# Edits to a minibinder against a PIN domain-containing protein

The target is a PIN domain-containing protein from Campylobacterota.

Target sequence: MVIDTDTMSYYLRGVESVKEHFIKHQNELASTTINYAEIIYGLTKRDNKKYLPKVEMIFENIKIYDFDKKSATVFATLKVEMQTKGIIVADMDLMIASIAIANGEKIISNNIKHFSKIEKLDVESWVRNV

Starting binder sequence: DIEDDFADFAESARNSGNFNARFLDFLVLAFLLYVLLRDDDFDDEDERLLDYLFDLVRSRRRAQ

Co-folded model of the target and the binder:
């Protein structure tokens, strides 16, 4: 499962169902090199040398999917499809979705309506009525 | 606020043992990303919580 790190803070706001899902699926979690790039960019922009080696150690210990040629092909196809339909999705979100599709992973996101417009993407929300 | 939510959850995870080091890796990354998306530098409370979370991950990984 690829988890949307931008929405994880909303999941942690005391929603008990989110805790139960994380416990159940904690060995199935994965990230992407897009999420890695966002974090490294943020640290590099601030010239923060304290946390950079700690972040590298974390990424050595978790499952991480590359934005490889297969994912890039999926991204190009999806981007054309979204443009044809007049649907606006940020490029980084579309890249994360493309990685998930290329690897047969679902995305766990509270933004189901946005991601559900991507036909091949398996999207799940762990938050009820939020 | 969001910092309090992360701190409360981290304390719960420390005490329960239900969350392994892999989950805690994602918790640290989530909080770090949250702080990085703001337009300002890390404040002292952000760094204190980050240091706590990184220590929690290290401790849990050693126990596994």
């Amino acid at each position: 499962m690829v988890i949307d790190t931008d929405t994880m803070s909303y999941y942690l706001r005391g929603v008990e169902s989110v805790k139960e899902h994380f416990i159940k699926h904690q060995n199935e979690l994965a990230s992407t090199t897009i999420n890695y790039a966002e974090i490294i960019y943020g640290l590099t922009k601030r010239d923060n040398k304290k946390y950079l080696p700690k972040v590298e150690m974390i990424f050595e210990n978790i499952k991480i999917y590359d934005f490889d040629k297969k994912s890039a092909t999926v991204f190009a196809t999806l981007k054309v499809e979204m443009q044809t339909k007049g649907i606006i999705v940020a490029d980084m979100d579309l890249m994360i979705a493309s990685i998930a599709i290329a690897n047969g992973e679902k995305i766990i996101s509270n933004n189901i309506k946005h991601f559900s417009k991507i036909e091949k993407l398996d999207v799940e929300s762990w938050v009820r009525n939020v | 606020d969001i910092e309090d939510d992360f701190a409360d959850f981290a304390e719960s995870a420390r005490n329960s043992g239900n969350f392994n080091a892999r989950f805690l890796d994602f918790l640290v990354l989530a909080f770090l990303l949250y702080v990085l998306l703001r337009d300002d530098d890390f404040d002292d409370e952000d760094e204190r919580l980050l240091d706590y979370l990184f220590d929690l991950v290290r401790s849990r990984r050693r126990a596994q």

All structures and binding outcomes below are computational predictions, and none has been measured.

Mutant 1. The edit F9→E replaces a ring in the binder's first helix that lies against target L12 and K19. Predicted affinity falls below that of the incumbent, the best design so far and at this point the starting binder. The glutamate forms a salt bridge with K19 but leaves L12, suggesting that the charge pair does not repay the lost hydrophobic contact.

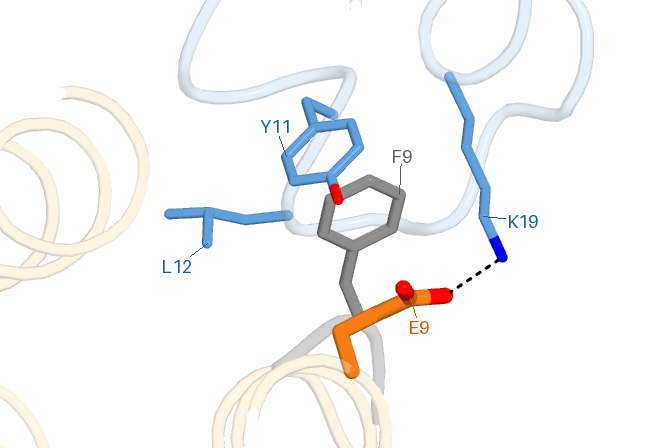
F9→E beside target Y11, L12 and K19, with the old side chain in gray, the new one in orange and target residues in blue. Throughout, dashed lines are the polar contacts of just the one model drawn; the text goes by what most predictions agree on, which may be fewer bonds.

Mutant 2. E47→Q neutralizes a residue in the binder's third helix that pairs with target K50, rests on target Y51 and makes a backbone hydrogen bond with it. This variant is predicted to bind less strongly than the incumbent. Glutamine keeps only the hydrogen bond, so the lost salt bridge and packing probably account for the decline.

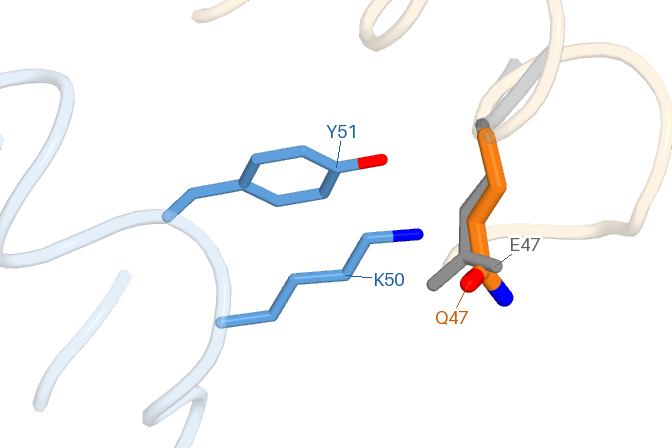
E47→Q with target K50 and Y51.

Mutant 3. L29→S alters the binder's second, central helix, where leucine sits among target I39, I58 and F59. Introducing it is expected to lower binding sharply. Serine reaches only F59, and binder F9 and L27 lose target L12. A small polar side chain probably leaves this hydrophobic patch underfilled.

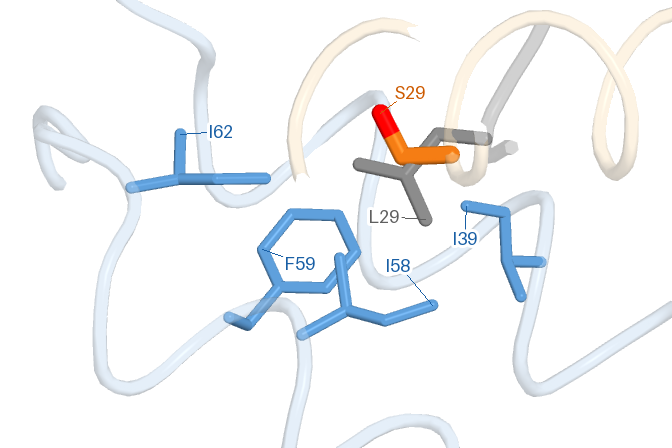
L29→S with target I39, I58, F59 and I62.

Mutant 4. F26→M and L50→M are made together. Binder F26, in the central helix, contacts target I3, L29, A30, S31 and I62, while binder L50, in the third, contacts target Y51. The pair counts as a loss for predicted binding. M50 still meets Y51, whereas M26 keeps only target L29 and S31. Thinner packing may contribute, but the effects of the edits cannot be separated here.

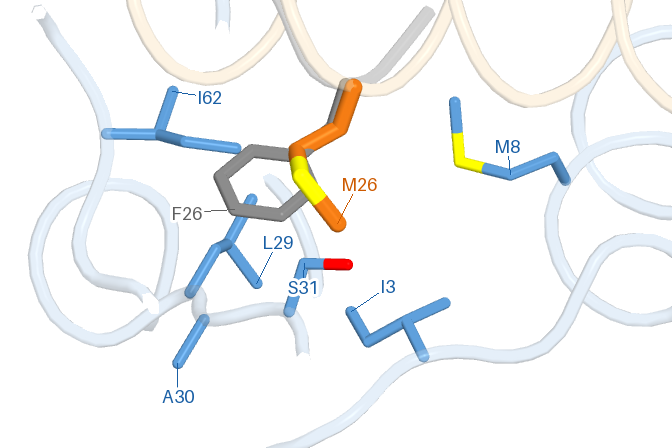
F26→M with target I3, M8, L29, A30, S31 and I62.

Mutant 5. L36→P is combined with L50→W. Binder L36, late in the central helix, touches target I39, G42, L43 and R46 and makes a backbone hydrogen bond with R46; binder L50 lies against target Y51. The modelled hold on the target is much weaker. The binder cannot be placed reliably, so its new contacts are unknown. Proline may distort the helix, tryptophan may be too bulky, or both.

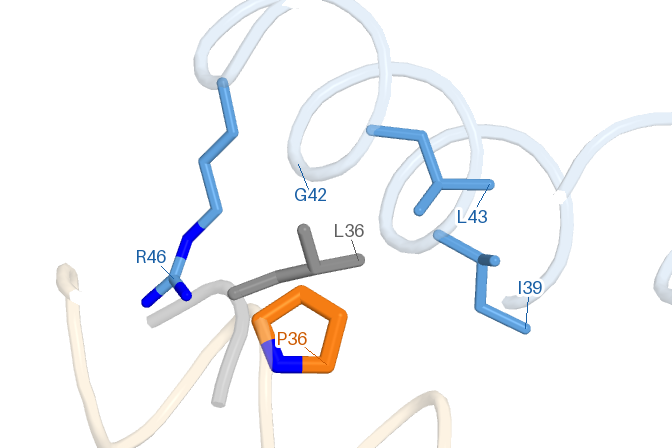
L36→P with target I39, G42, L43 and R46.

Mutant 6. F6→D replaces a first-helix ring resting on target L12, and D41→E lengthens a binder loop residue that only grazes target R46. Predicted affinity is diminished relative to the incumbent. D6 finds no lasting partner and E41 remains marginal, although binder F31 now reaches L12. Removing the ring from a hydrophobic neighbor is the likelier cause, but neither edit is tested alone.

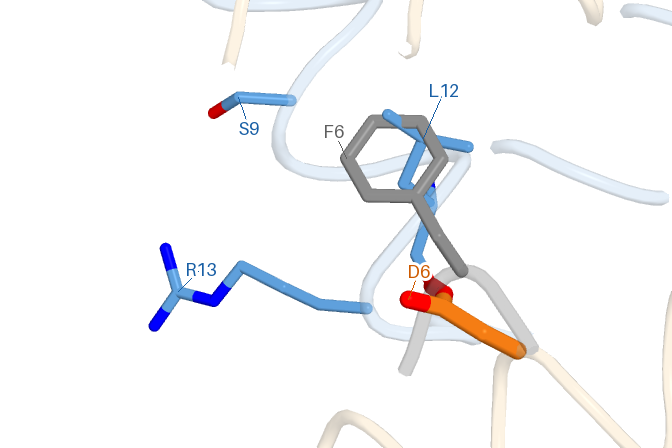
F6→D with target S9, L12 and R13.

Mutant 7. L29→I changes the branching of the binder residue set against target I39, I58 and F59, while R58→E reverses the charge of a third-helix residue with no stable target partner. This variant is predicted to bind more strongly, and it becomes the incumbent with both edits. Binder I29 retains target I58 and F59, and binder E58 forms a salt bridge with target K54. Better charge matching alongside continued hydrophobic packing is a plausible explanation, though the gain belongs to the pair.

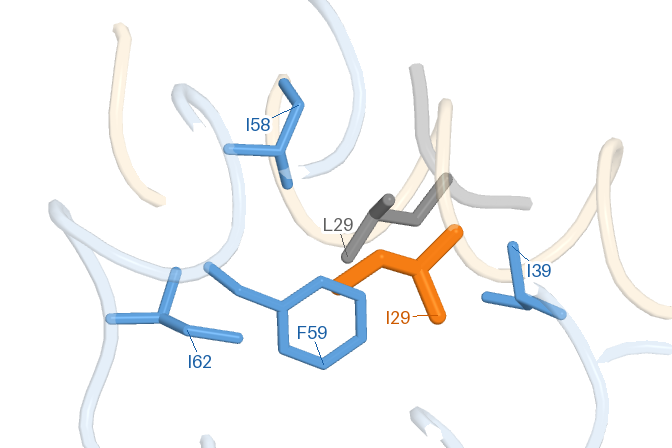
L29→I with target I39, I58, F59 and I62.

Mutant 8. D25→S shortens and neutralizes a central-helix residue lying against target I58 and I62. The edit is expected to raise binding and is carried forward into a new incumbent. Serine stays against I58 and hydrogen bonds to its backbone and to target N61. Nearby, binder R22 gains a hydrogen bond to the backbone of target L29 and contact with I62. A small hydroxyl probably suits this spot because it can bond to polar groups without burying a charge beside the isoleucines.

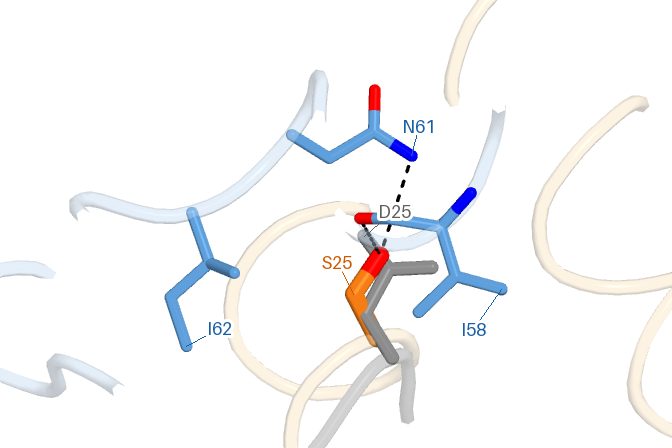
D25→S with target I58, N61 and I62.

Mutant 9. L33→F enlarges a central-helix residue that meets target N35, E38 and I39. The prediction marks it as a large loss for binding. The ring keeps these neighbors and adds target T5, but binder R22 and F23 lose their contacts with target L29. The extra bulk may shift the helix, costing more elsewhere than it gains locally.

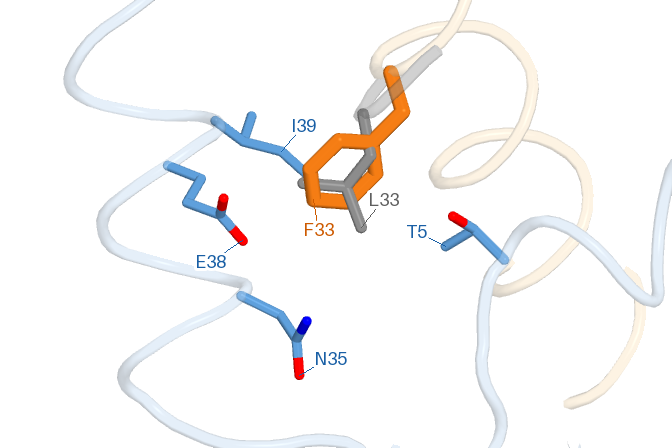
L33→F with target T5, N35, E38 and I39.

Mutant 10. F9→L puts an aliphatic side chain in place of the first-helix ring that touches target L12 and K19. The modelled hold on the target is essentially unchanged, and the incumbent stays. Leucine gives up K19 but keeps L12. Set beside mutant 1, this suggests that covering L12 matters more than aromaticity or contact with the lysine.

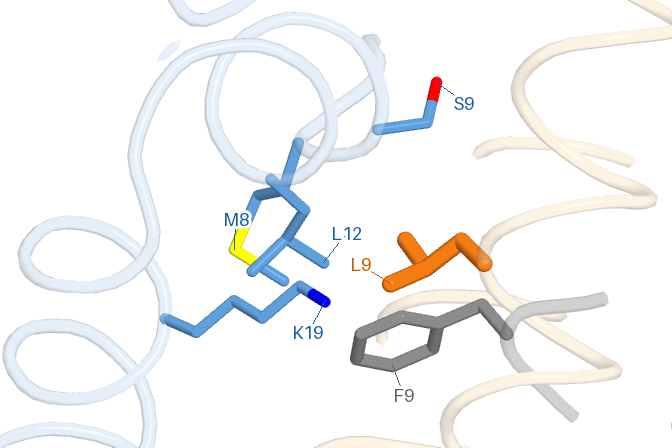
F9→L with target M8, S9, L12 and K19.

Mutant 11. N18→E is paired with L33→F. Binder N18, in the first loop, touches target I23 and makes a backbone hydrogen bond with target Q26; binder L33 meets target N35, E38 and I39. Predicted affinity is lower than the incumbent's. E18 preserves the loop contacts, and F33 extends to target T5 and D6, while binder R22 again loses its bond to target L29. Given mutant 9, the ring is the probable cause; the contacts do not explain why this decline is milder.

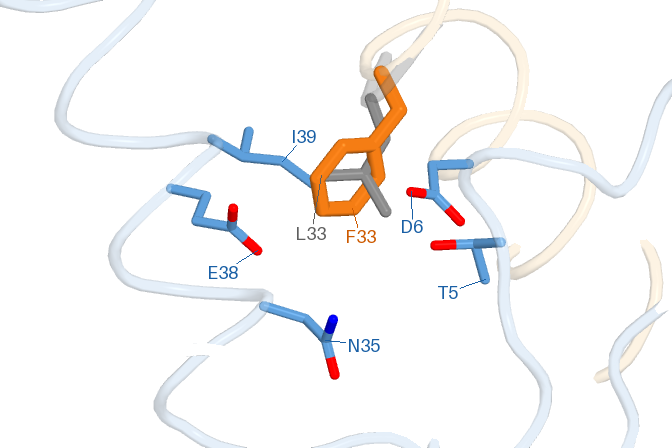
L33→F with target T5, D6, N35, E38 and I39.

Mutant 12. L27→Q makes a central-helix residue polar where it rests on target L12. The variant is predicted to bind less strongly than the incumbent. The binder adopts a different pose, with its glutamine against target N27, L29 and I62 and hydrogen bonded to the N27 backbone. These contacts belong to a rearranged complex, and the leucine may help to hold the original orientation.

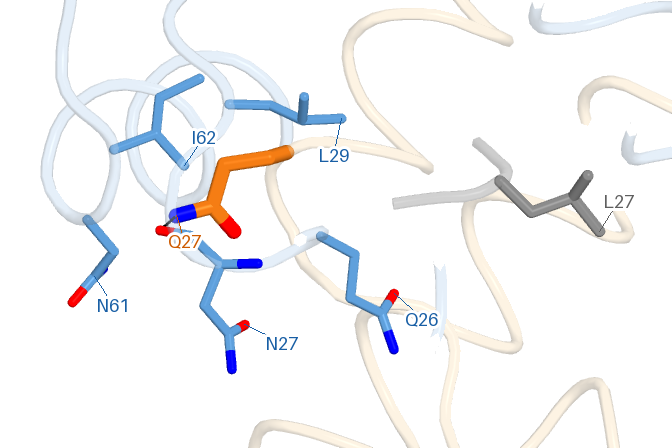
L27→Q with target Q26, N27, L29, N61 and I62, the old binder superimposed on the new pose.

Mutant 13. F26→M is now made alone, at a binder position that contacts target I3, M8, L29 and I62 in the incumbent. It is expected to leave binding about the same and is not adopted. Methionine loses I3, keeps the others and adds target A30 and S31, so a flexible hydrophobic chain appears adequate. The decline in mutant 4 may therefore reflect L50→M or the earlier binder sequence.

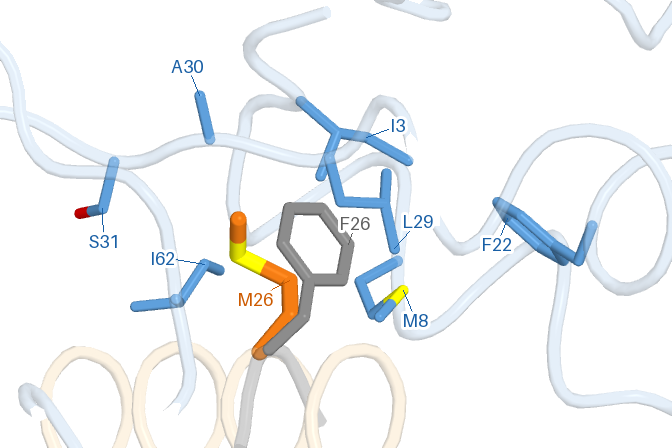
F26→M with target I3, M8, F22, L29, A30, S31 and I62.

Mutant 14. F19→E replaces a binder loop ring lying on target I23, and I29→L restores the starting residue where the incumbent's isoleucine contacts target I39, I58 and F59. Together they amount to a loss for predicted binding. The leucine keeps the same neighbors, but E19 only brushes target K19, I23 and Q26, and binder N18 also leaves I23. Uncovering I23 is the likelier cause, although a cost from the leucine cannot be excluded.

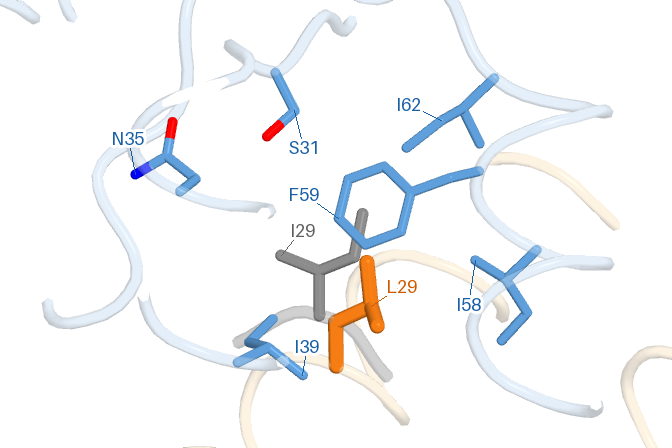
I29→L with target S31, N35, I39, I58, F59 and I62.

Mutant 15. S12→R adds a long, positive side chain at a first-helix position with no consistent target contact. The computed hold on the target is about the same, and the incumbent is kept. The arginine comes near the like charge of target K19. Both side chains are flexible and may be exposed enough to soften the repulsion.

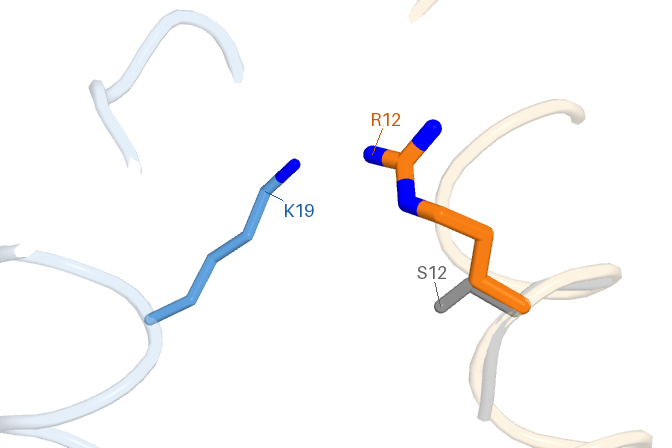
S12→R with target K19.

Mutant 16. F19→K places a positive charge at the binder loop position that covers target I23. Predicted affinity drops far below the incumbent's. Lysine makes no lasting contact, and binder N18 loses both I23 and its backbone hydrogen bond with target Q26. With mutant 14, this suggests that the ring anchors the loop and that neither charge substitutes for it.

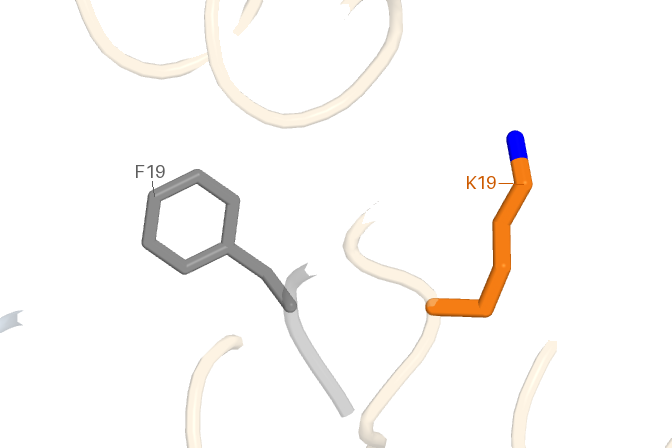
F19→K, with the old binder superimposed on the new pose and no target residue near enough to be drawn.

Mutant 17. R61→K exchanges basic residues in the binder's third helix, where arginine forms a salt bridge with target E60. The variant is predicted to bind about as strongly as the incumbent, which remains in place. Lysine makes the same bridge, so either positive group appears to serve.

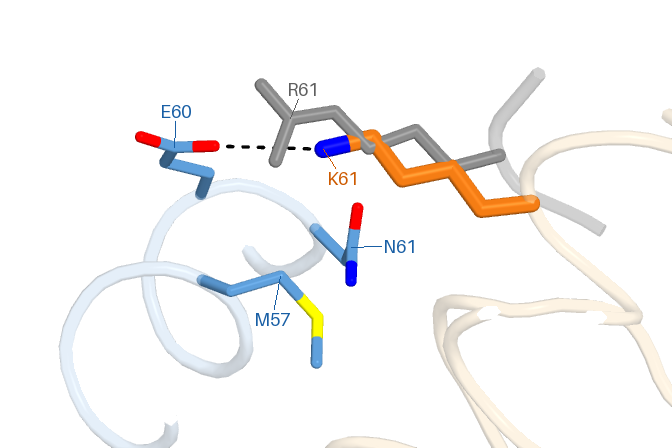
R61→K with target M57, E60 and N61.

Mutant 18. F9→E is made on the current incumbent, whose first-helix ring still touches target L12 and K19. The edit is expected to lower binding. Glutamate pairs with K19 and now also touches and hydrogen bonds to target Y11, but again leaves L12. Even these added polar interactions seem not to replace the hydrophobic contact.

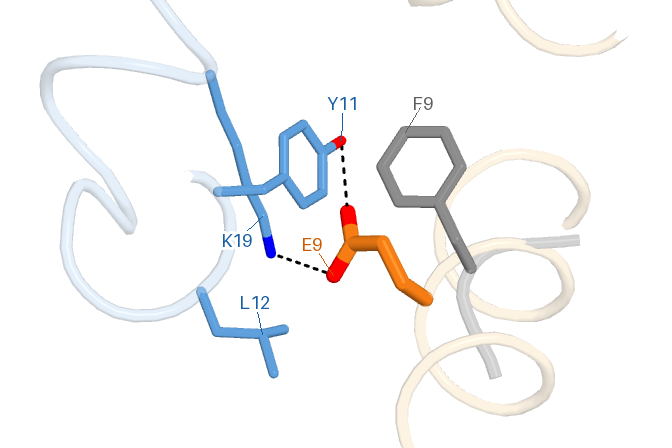
F9→E with target Y11, L12 and K19.

The best design overall is mutant 8, which carries D25→S, L29→I and R58→E. Its interface is modelled with confidence, and it is predicted to bind more strongly than the starting binder.

Final binder sequence: DIEDDFADFAESARNSGNFNARFLSFLVIAFLLYVLLRDDDFDDEDERLLDYLFDLVESRRRAQ

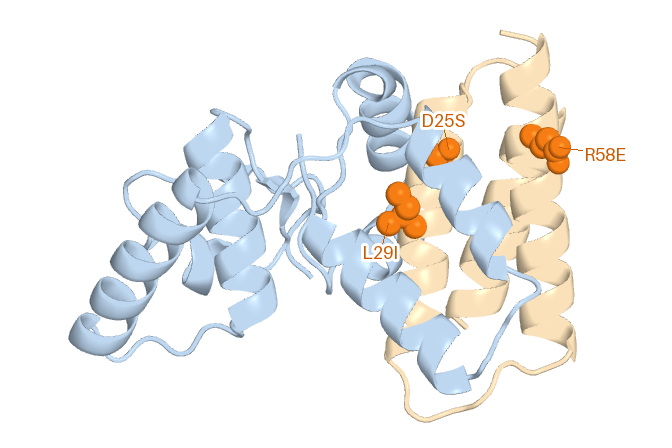
The whole final complex, with the target in pale blue, the binder in pale orange and side chains that differ from the start as orange spheres.

The predictions favor a binder whose central helix presents well-fitted hydrophobic side chains. Binder position 29 calls for an aliphatic residue such as isoleucine against target I39, I58 and F59, and position 26 accepts phenylalanine or methionine near target M8, L29 and I62. Leucine is preferred to phenylalanine at binder position 33 and to glutamine at 27. In the flanking segments, phenylalanine or leucine at binder position 9 covers target L12, and phenylalanine at 19 covers target I23. Binder F6, L36 and L50 also lie in the interface and are best kept, though they were changed only in combinations.

Polar residues are favored where they match their surroundings. Serine at binder position 25 bonds to target N61 and the I58 backbone, glutamate is preferred to glutamine at 47 near target K50, and arginine or lysine at 61 pairs with target E60. Glutamate at binder position 58 arrived only together with I29, and its salt bridge to target K54 is absent from the final model, so its role is less certain.

The predictions argue against trading a hydrophobic anchor for a polar or charged residue, even one that gains a salt bridge or hydrogen bond. They also disfavor extra bulk at binder position 33 and the combination of proline at 36 with tryptophan at 50.